# Substitutions in a minibinder against an aphid NTF2 domain-containing protein

The target was an NTF2 domain-containing protein from Aphidomorpha.

Target sequence: MNDNLENEELTVLKFVQDFFNSYDKNRHILHTLFPEDGTFVVLGNRMVGHSSIQQAMLTMATTTHQLFSIDINSLDMRMPEKVSMYQVLCAGDVEFGSDAQIHGFTATLLVYFQRPNVLNVVSFDERCQWPKLS

Starting binder: MEELEKKLEKILEDLEEEDRTVIYYATLNMMAFGSYAGKEDGTVEERVERLKQDFSSVSDEIIEKIKEVAEEYEASQ

The two are predicted to dock like this:
């Protein structure tokens, strides 16, 4: 039990890192990591579903994320056998290509995990801070 | 499911590592959609066609092998 949870958390950790790498470097396919009714919120803009997420990613300024912390917590929810839900809290810095400034960010992901390796992002919510000088 | 995941890993082994990781999870999600999320995402052929459109740099040969894995998964349900 405990070994499986630790292994699951490592898998979730890798998946979240891969998610942000895709966000920055393969953004045209980021939507494929969400279910069809998944939600993506960034800077107060809410997108629901693959088409909306894909369009938003293709029109947004380029990004480079640096993750400083990733906190993974399993959720106590009634789930089918072999399925777990994780709440993942991320903090770090993001640079948008359009303003050439680095912003602090926080993000919350709700991650679906069906053992052994099916993962998706049910919801993603990212909030950015004003530059530190402002 | 484990056997199909290993088959998929083998099919994707020749891709660049960054592409391999993203398409691996995307393919598993396309196959497993509807277990928790509760949504049908079309037929296997329709789901694979969307995958092909999203991963246009991936060869038709690899896409066909992915389709075979997805059909095998569907038949096992």
């Amino acid at each position: 039990m405990n070994d499986n949870l630790e292994n699951e958390e490592l898998t979730v950790l890798k998946f979240v890192q891969d998610f942000f790498n895709s966000y920055d470097k393969n953004r045209h396919i980021l939507h494929t990591l969400f279910p069809e009714d998944g939600t993506f919120v960034v800077l107060g803009n809410r997108m629901v579903g693959h088409s909306s997420i894909q369009q938003a990613m293709l029109t947004m300024a380029t990004t480079t994320h640096q993750l400083f912390s990733i906190d993974i917590n399993s959720l106590d929810m009634r789930m089918p056998e072999k399925v777990s839900m994780y709440q993942v809290l991320c903090a770090g810095d993001v640079e948008f290509g359009s303003d050439a400034q680095i912003h602090g960010f926080t993000a919350t992901l709700l991650v679906y995990f069906q053992r052994p390796n099916v993962l998706n992002v049910v919801s993603f919510d990212e909030r950015c801070q004003w530059p530190k000088l402002s | 499911m484990e056997e199909l995941e290993k088959k998929l890993e083998k099919i994707l082994e020749d891709l660049e590592e960054e592409d391999r990781t993203v398409i691996y999870y995307a393919t598993l999600n396309m196959m497993a959609f509807g277990s928790y999320a509760g949504k049908e995402d079309g037929t296997v052929e329709e789901r694979v066609e969307r995958l092909k459109q999203d991963f246009s740099s991936v060869s038709d040969e690899i896409i066909e092998k992915i389709k075979e894995v997805a059909e095998e998964y569907e038949a096992s349900q």

Every structure and every verdict on binding here came from prediction, and none was measured.

## Helix 2 and the loop that follows it

The first design combined A32->L in the binder's helix 2 with V44->I in helix 3, and the modelled interface deteriorated relative to the start. A32 had rested against target V118, while V44 had no consistent partner on the target. The variant could not be placed with confidence. Leucine may have been too bulky beside V118, but the two substitutions were never separated.

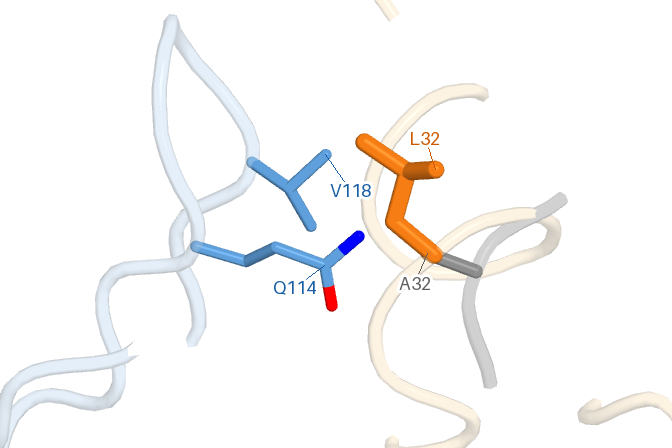
A32->L laid onto the earlier pose near target Q114 and V118, with the old side chain gray, the new one orange and target residues blue. In every panel, a dashed line is a polar contact in that particular model; the description keeps to bonds found in a majority of the models.

With E40->K, in the loop after helix 2, the modelled interface improved, and this design became the running best. Neither glutamate nor lysine held a contact with the target. Elsewhere, binder Y25 gained packing and a hydrogen bond with target D18, and binder Y24 lost its hydrogen bond to target N117. The charge reversal may have suited a target carrying acidic residues such as E36 and D37, though no direct contact accounted for the gain.

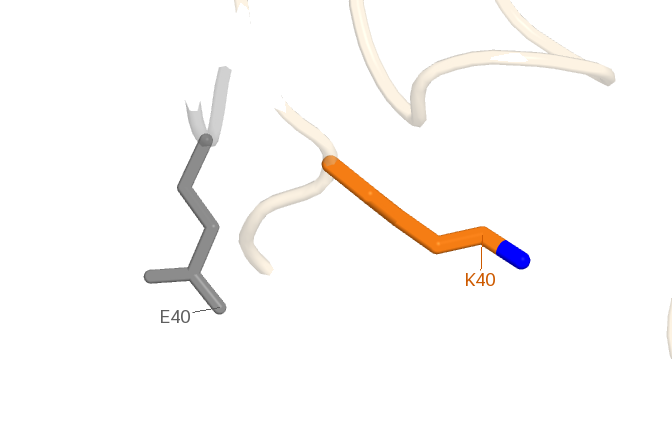
E40->K, with no target residue close enough to be drawn.

The next design kept K40 and added N29->Q in helix 2. The modelled interface deteriorated sharply. N29 had hydrogen-bonded to target N120 and to the backbone of target L119, whereas the glutamine variant had no reliable pose. Glutamine carries the same amide one methylene farther out, which suggested that the reach of the group mattered as well as its chemistry.

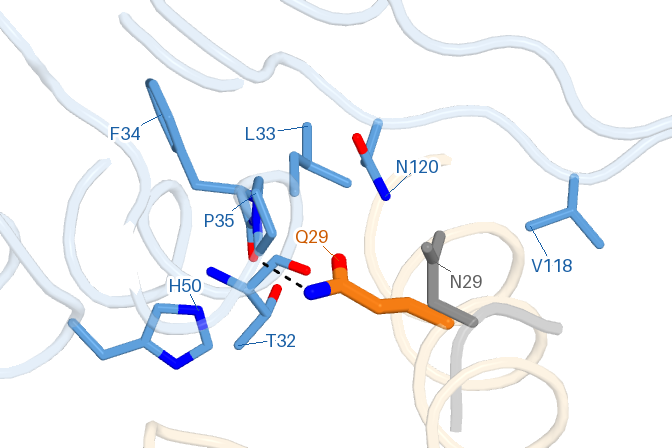
N29->Q among target T32, L33, F34, P35, H50, V118 and N120.

After A37->R, in the same loop as K40, the modelled interface deteriorated. Alanine had made no lasting contact. Arginine formed a salt bridge with target D37, and a backbone hydrogen bond appeared between binder E18 and target N26. These added contacts did not explain the result, and they showed that a new salt bridge need not mean a better design.

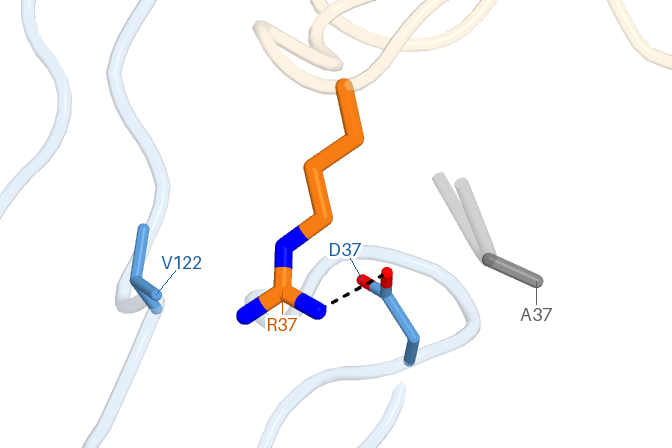
A37->R near target D37 and V122, with the old binder laid onto the new pose.

Pairing N29->D with F55->D, in the loop after helix 3, made the modelled interface deteriorate severely. The running best had N29 bonded to target L119 and N120 and the F55 ring lying against target I29 and T32, but the variant found no dependable placement. Aspartate lacks both asparagine's side-chain hydrogen-bond donor and phenylalanine's nonpolar surface, so either substitution, or both, could have been responsible.

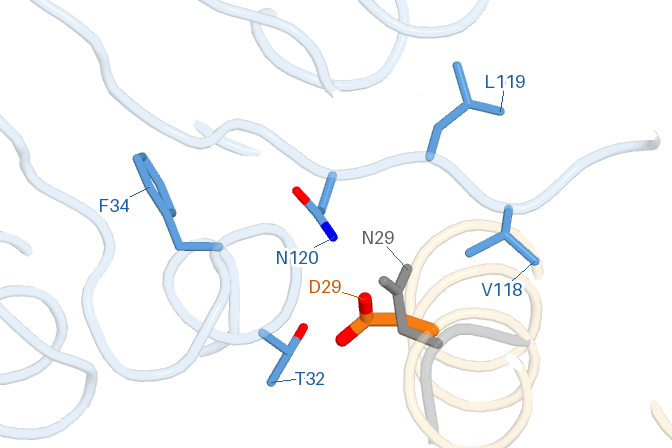
N29->D laid onto the earlier pose, with target T32, F34, V118, L119 and N120.

## The start and middle of helix 2

E16->P, in the loop before helix 2, came together with D19->I near the start of that helix. The modelled interface improved, and both joined K40 in the running best. Position 16 had no steady partner before or after. D19 had hydrogen-bonded to target N26, whereas isoleucine only grazed target N26 and I29, and binder Y25 lost its contacts with target D18 and L33. The contacts thus offered little explanation. Proline may have stiffened the entry to the helix, but neither substitution could be credited alone.

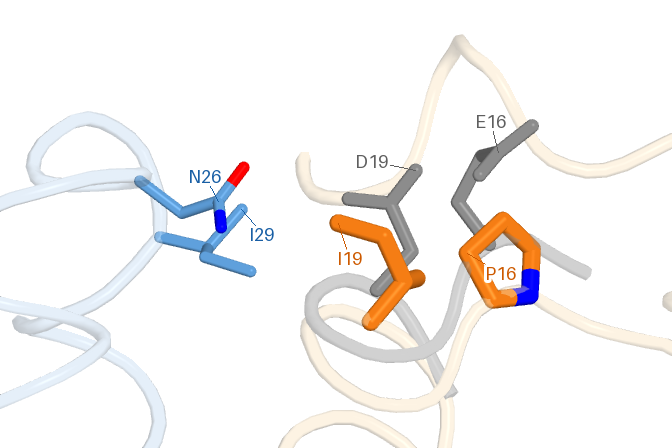
D19->I and E16->P, shown with target N26 and I29.

A large deterioration of the modelled interface followed A26->K, midway along helix 2. Alanine had only brushed target T32, yet with lysine the binder could no longer be placed reliably. Position 26 lay on the same helical face as binder V22 and N29, where there was probably little room for a long, charged side chain.

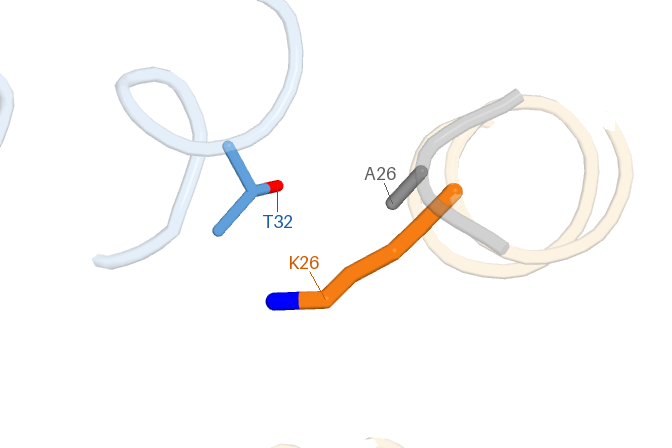
A26->K beside target T32.

One turn along, N29->I also made the modelled interface deteriorate greatly. An isoleucine side chain cannot form the hydrogen bonds that asparagine had made to target N120 and the L119 backbone, and the pose became uncertain. Hydrophobic bulk was apparently no replacement for those polar contacts.

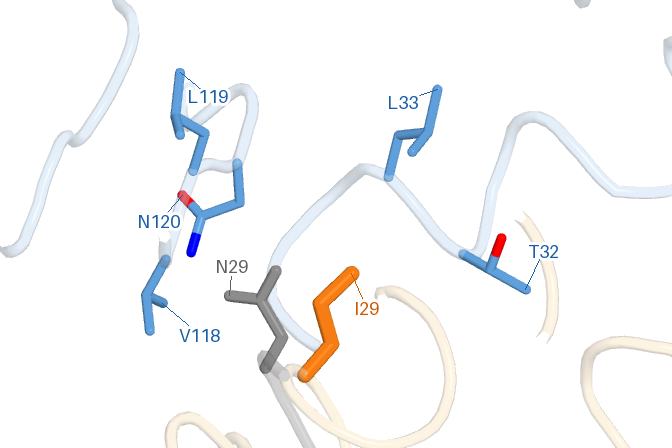
N29->I laid onto the earlier pose, among target T32, L33, V118, L119 and N120.

## The target loop at P116 and N117

M1->V, at the binder's N-terminus, left the modelled interface essentially unchanged, and the running best kept its methionine. Both side chains leaned on target P116, so the smaller hydrophobic residue seemed to serve about as well at this edge.

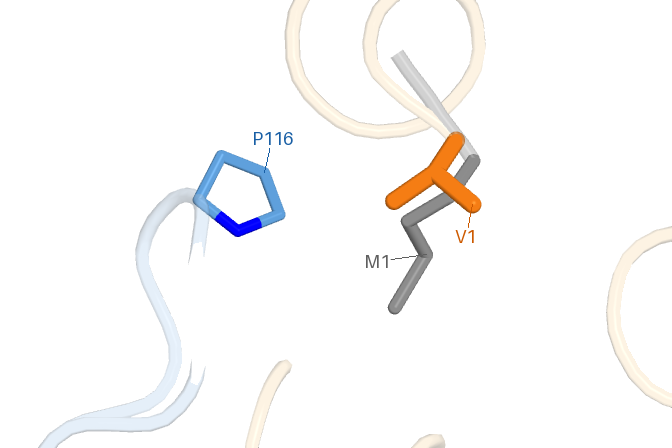
M1->V next to target P116.

The modelled interface also held level with L28->E in helix 2, which was not carried forward. Glutamate lay against target N117 as leucine had, perhaps using its methylene groups while the carboxylate stayed in solvent. Binder Y25 recovered its hydrogen bond to target D18 and its packing with D18 and L33, without any net benefit.

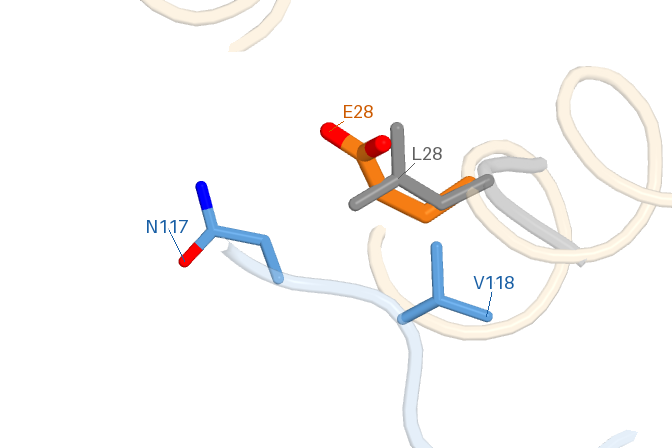
L28->E with target N117 and V118.

## The target surface around I29 and T32

E17->Q in helix 2 was combined with D54->V in helix 3, and the modelled interface deteriorated badly. Position 17 stayed peripheral, with glutamate skimming target K14 and glutamine skimming K14 and D18. D54 had contacted target H31 and T32 and hydrogen-bonded to the histidine. Valine sat against target I29 and T32 without that bond, and the salt bridge from binder R50 to target E36 also disappeared. These polar losses made position 54 the likelier cause, although no design isolated it.

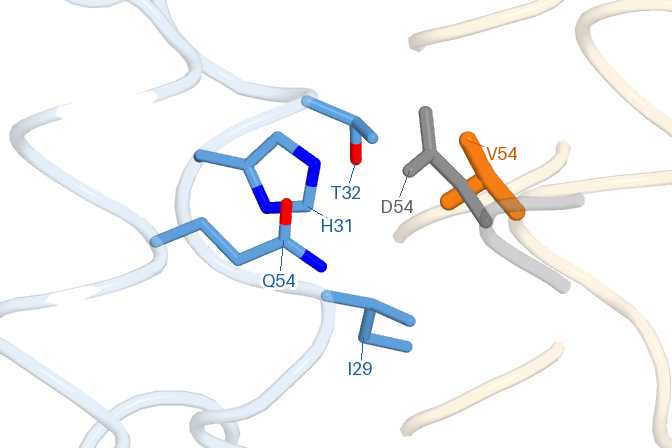
D54->V among target I29, H31, T32 and Q54.

With E5->H in helix 1 and F55->E together, the modelled interface deteriorated steeply. E5 had lain against target P116 and N117 and hydrogen-bonded to the latter, while histidine scarcely reached either. Glutamate at 55 exchanged the ring's packing against target I29 and T32 for a hydrogen bond to target H28. Binder D54 also lost contact with target T32, and binder R50 its salt bridge, although Y25 regained target D18 and L33. Both substituted sites gave up packing, so the cost could not be apportioned.

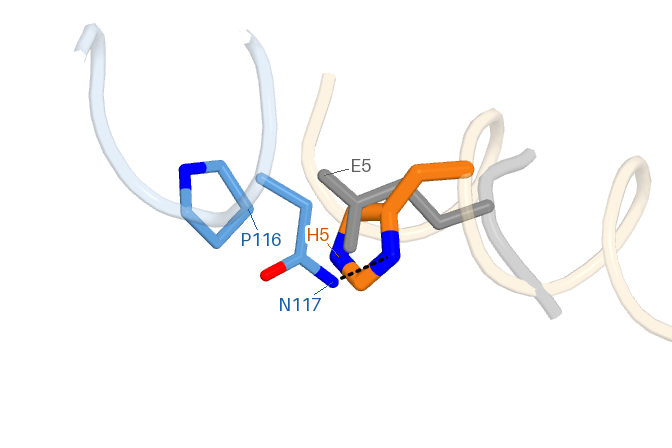
E5->H beside target P116 and N117.

On its own, F55->I caused a large deterioration of the modelled interface. Isoleucine made only glancing contact with target I29 and T32, and binder Y25 lost target L119 while regaining D18 and L33. Hydrophobicity alone appeared insufficient, and the reach and flat face of the ring were probably what suited this surface. That reading also fitted the two paired designs with an acid at 55.

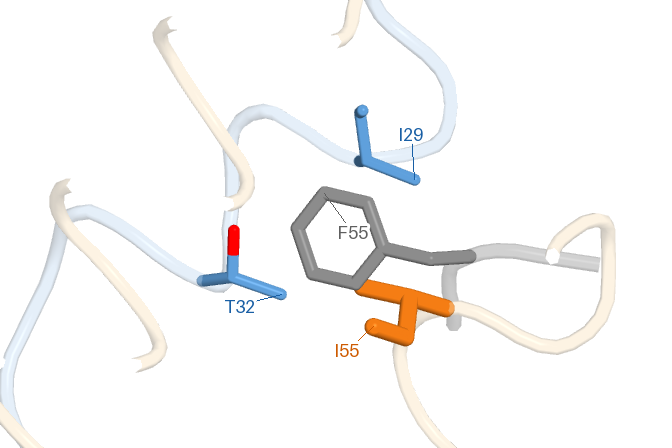
F55->I facing target I29 and T32.

When V22->G removed a side chain from helix 2, the modelled interface again deteriorated sharply. Valine had nestled against target I29 and L33, whereas glycine hardly met I29 and T32. Binder Y25 picked up its hydrogen bond to target D18 and contact with L33, which did not compensate. The likely costs were lost hydrophobic packing and glycine's tendency to loosen a helix.

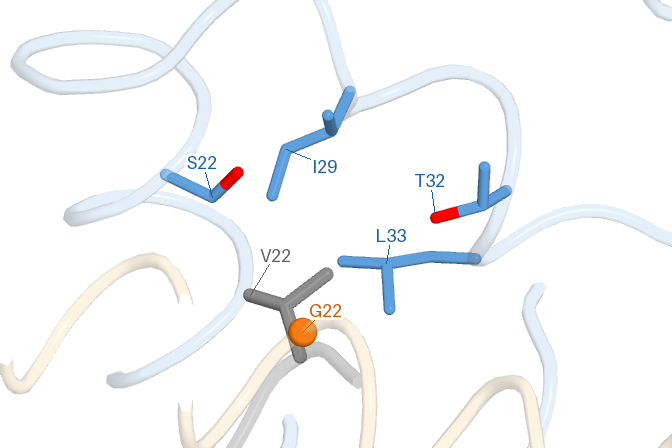
V22->G with target S22, I29, T32 and L33.

## The target surface around P35 and E36

With N29->R the modelled interface deteriorated, though less severely than in the other designs that altered this position. Arginine lay against target P35 and N120 but lost asparagine's hydrogen bonds to L119 and N120. The salt bridge between binder R50 and target E36 went too, while binder Y25 regained target D18 and L33. Packing by the long, flexible side chain may have partly offset the missing bonds.

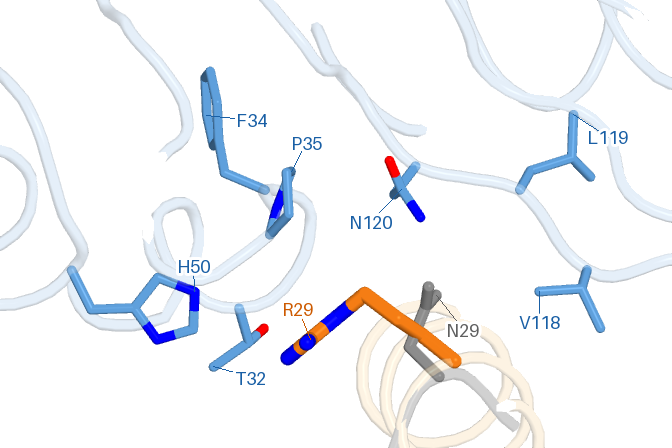
N29->R among target T32, F34, P35, H50, V118, L119 and N120.

A37->G, in the loop after helix 2, improved the modelled interface greatly and entered the running best. Where alanine had no regular partner, glycine made a backbone hydrogen bond with target E36, and binder Y25 gained contact with target L33. Glycine allows backbone angles that are unfavorable for both alanine and arginine, so it plausibly let the loop settle against the target in a way that neither could.

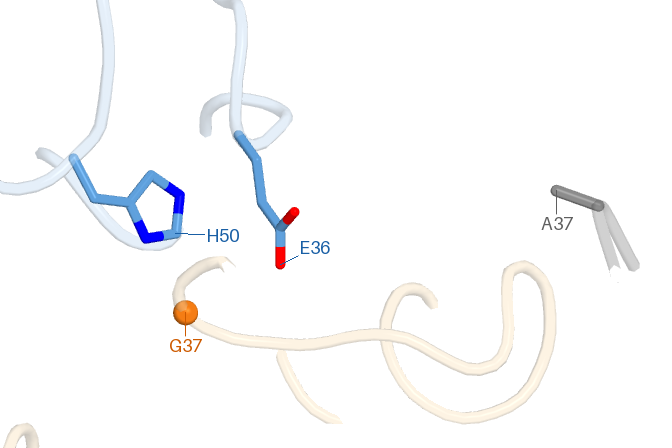
A37->G near target E36 and H50, with the old binder laid onto the new pose.

## The whole interface

The best design overall carried E16->P, D19->I, A37->G and E40->K. Its modelled interface was confidently predicted and greatly improved over the start.

Final binder: MEELEKKLEKILEDLPEEIRTVIYYATLNMMAFGSYGGKKDGTVEERVERLKQDFSSVSDEIIEKIKEVAEEYEASQ

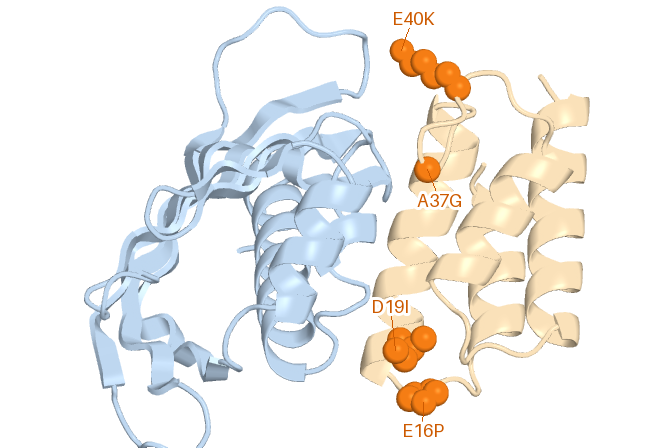
The final complex, with the target pale blue, the binder pale orange and the side chains that differ from the start as orange spheres.

The predictions favored a binder that laid helix 2 along the target with closely fitted side chains. Position 29 called for asparagine, hydrogen-bonded to target N120 and the L119 backbone. Position 22 suited a compact hydrophobe against target I29 and L33, and position 26, possibly also 32, a small residue. Binder Y25 lay among target F15, D18, L33 and L119, with binder T21 against target D18 and binder F33 against target Y112. Those three binder positions were never varied, and the Y25 hydrogen bond to D18 came and went without tracking the outcome.

Outside that helix, the models preferred an aromatic ring at 55 over target I29 and T32, and glycine at 37, where the G37 and G38 backbone met target E36. Lysine was favored over glutamate at 40, and P16 and I19 were favored as a pair. Paired substitutions more tentatively supported keeping binder D54 for target H31 and binder E5 for target N117, while positions 1 and 28 tolerated the changes tried. The predictions argued against replacing N29, removing the V22 side chain or the F55 ring, and putting a long, positively charged residue at 26 or 37.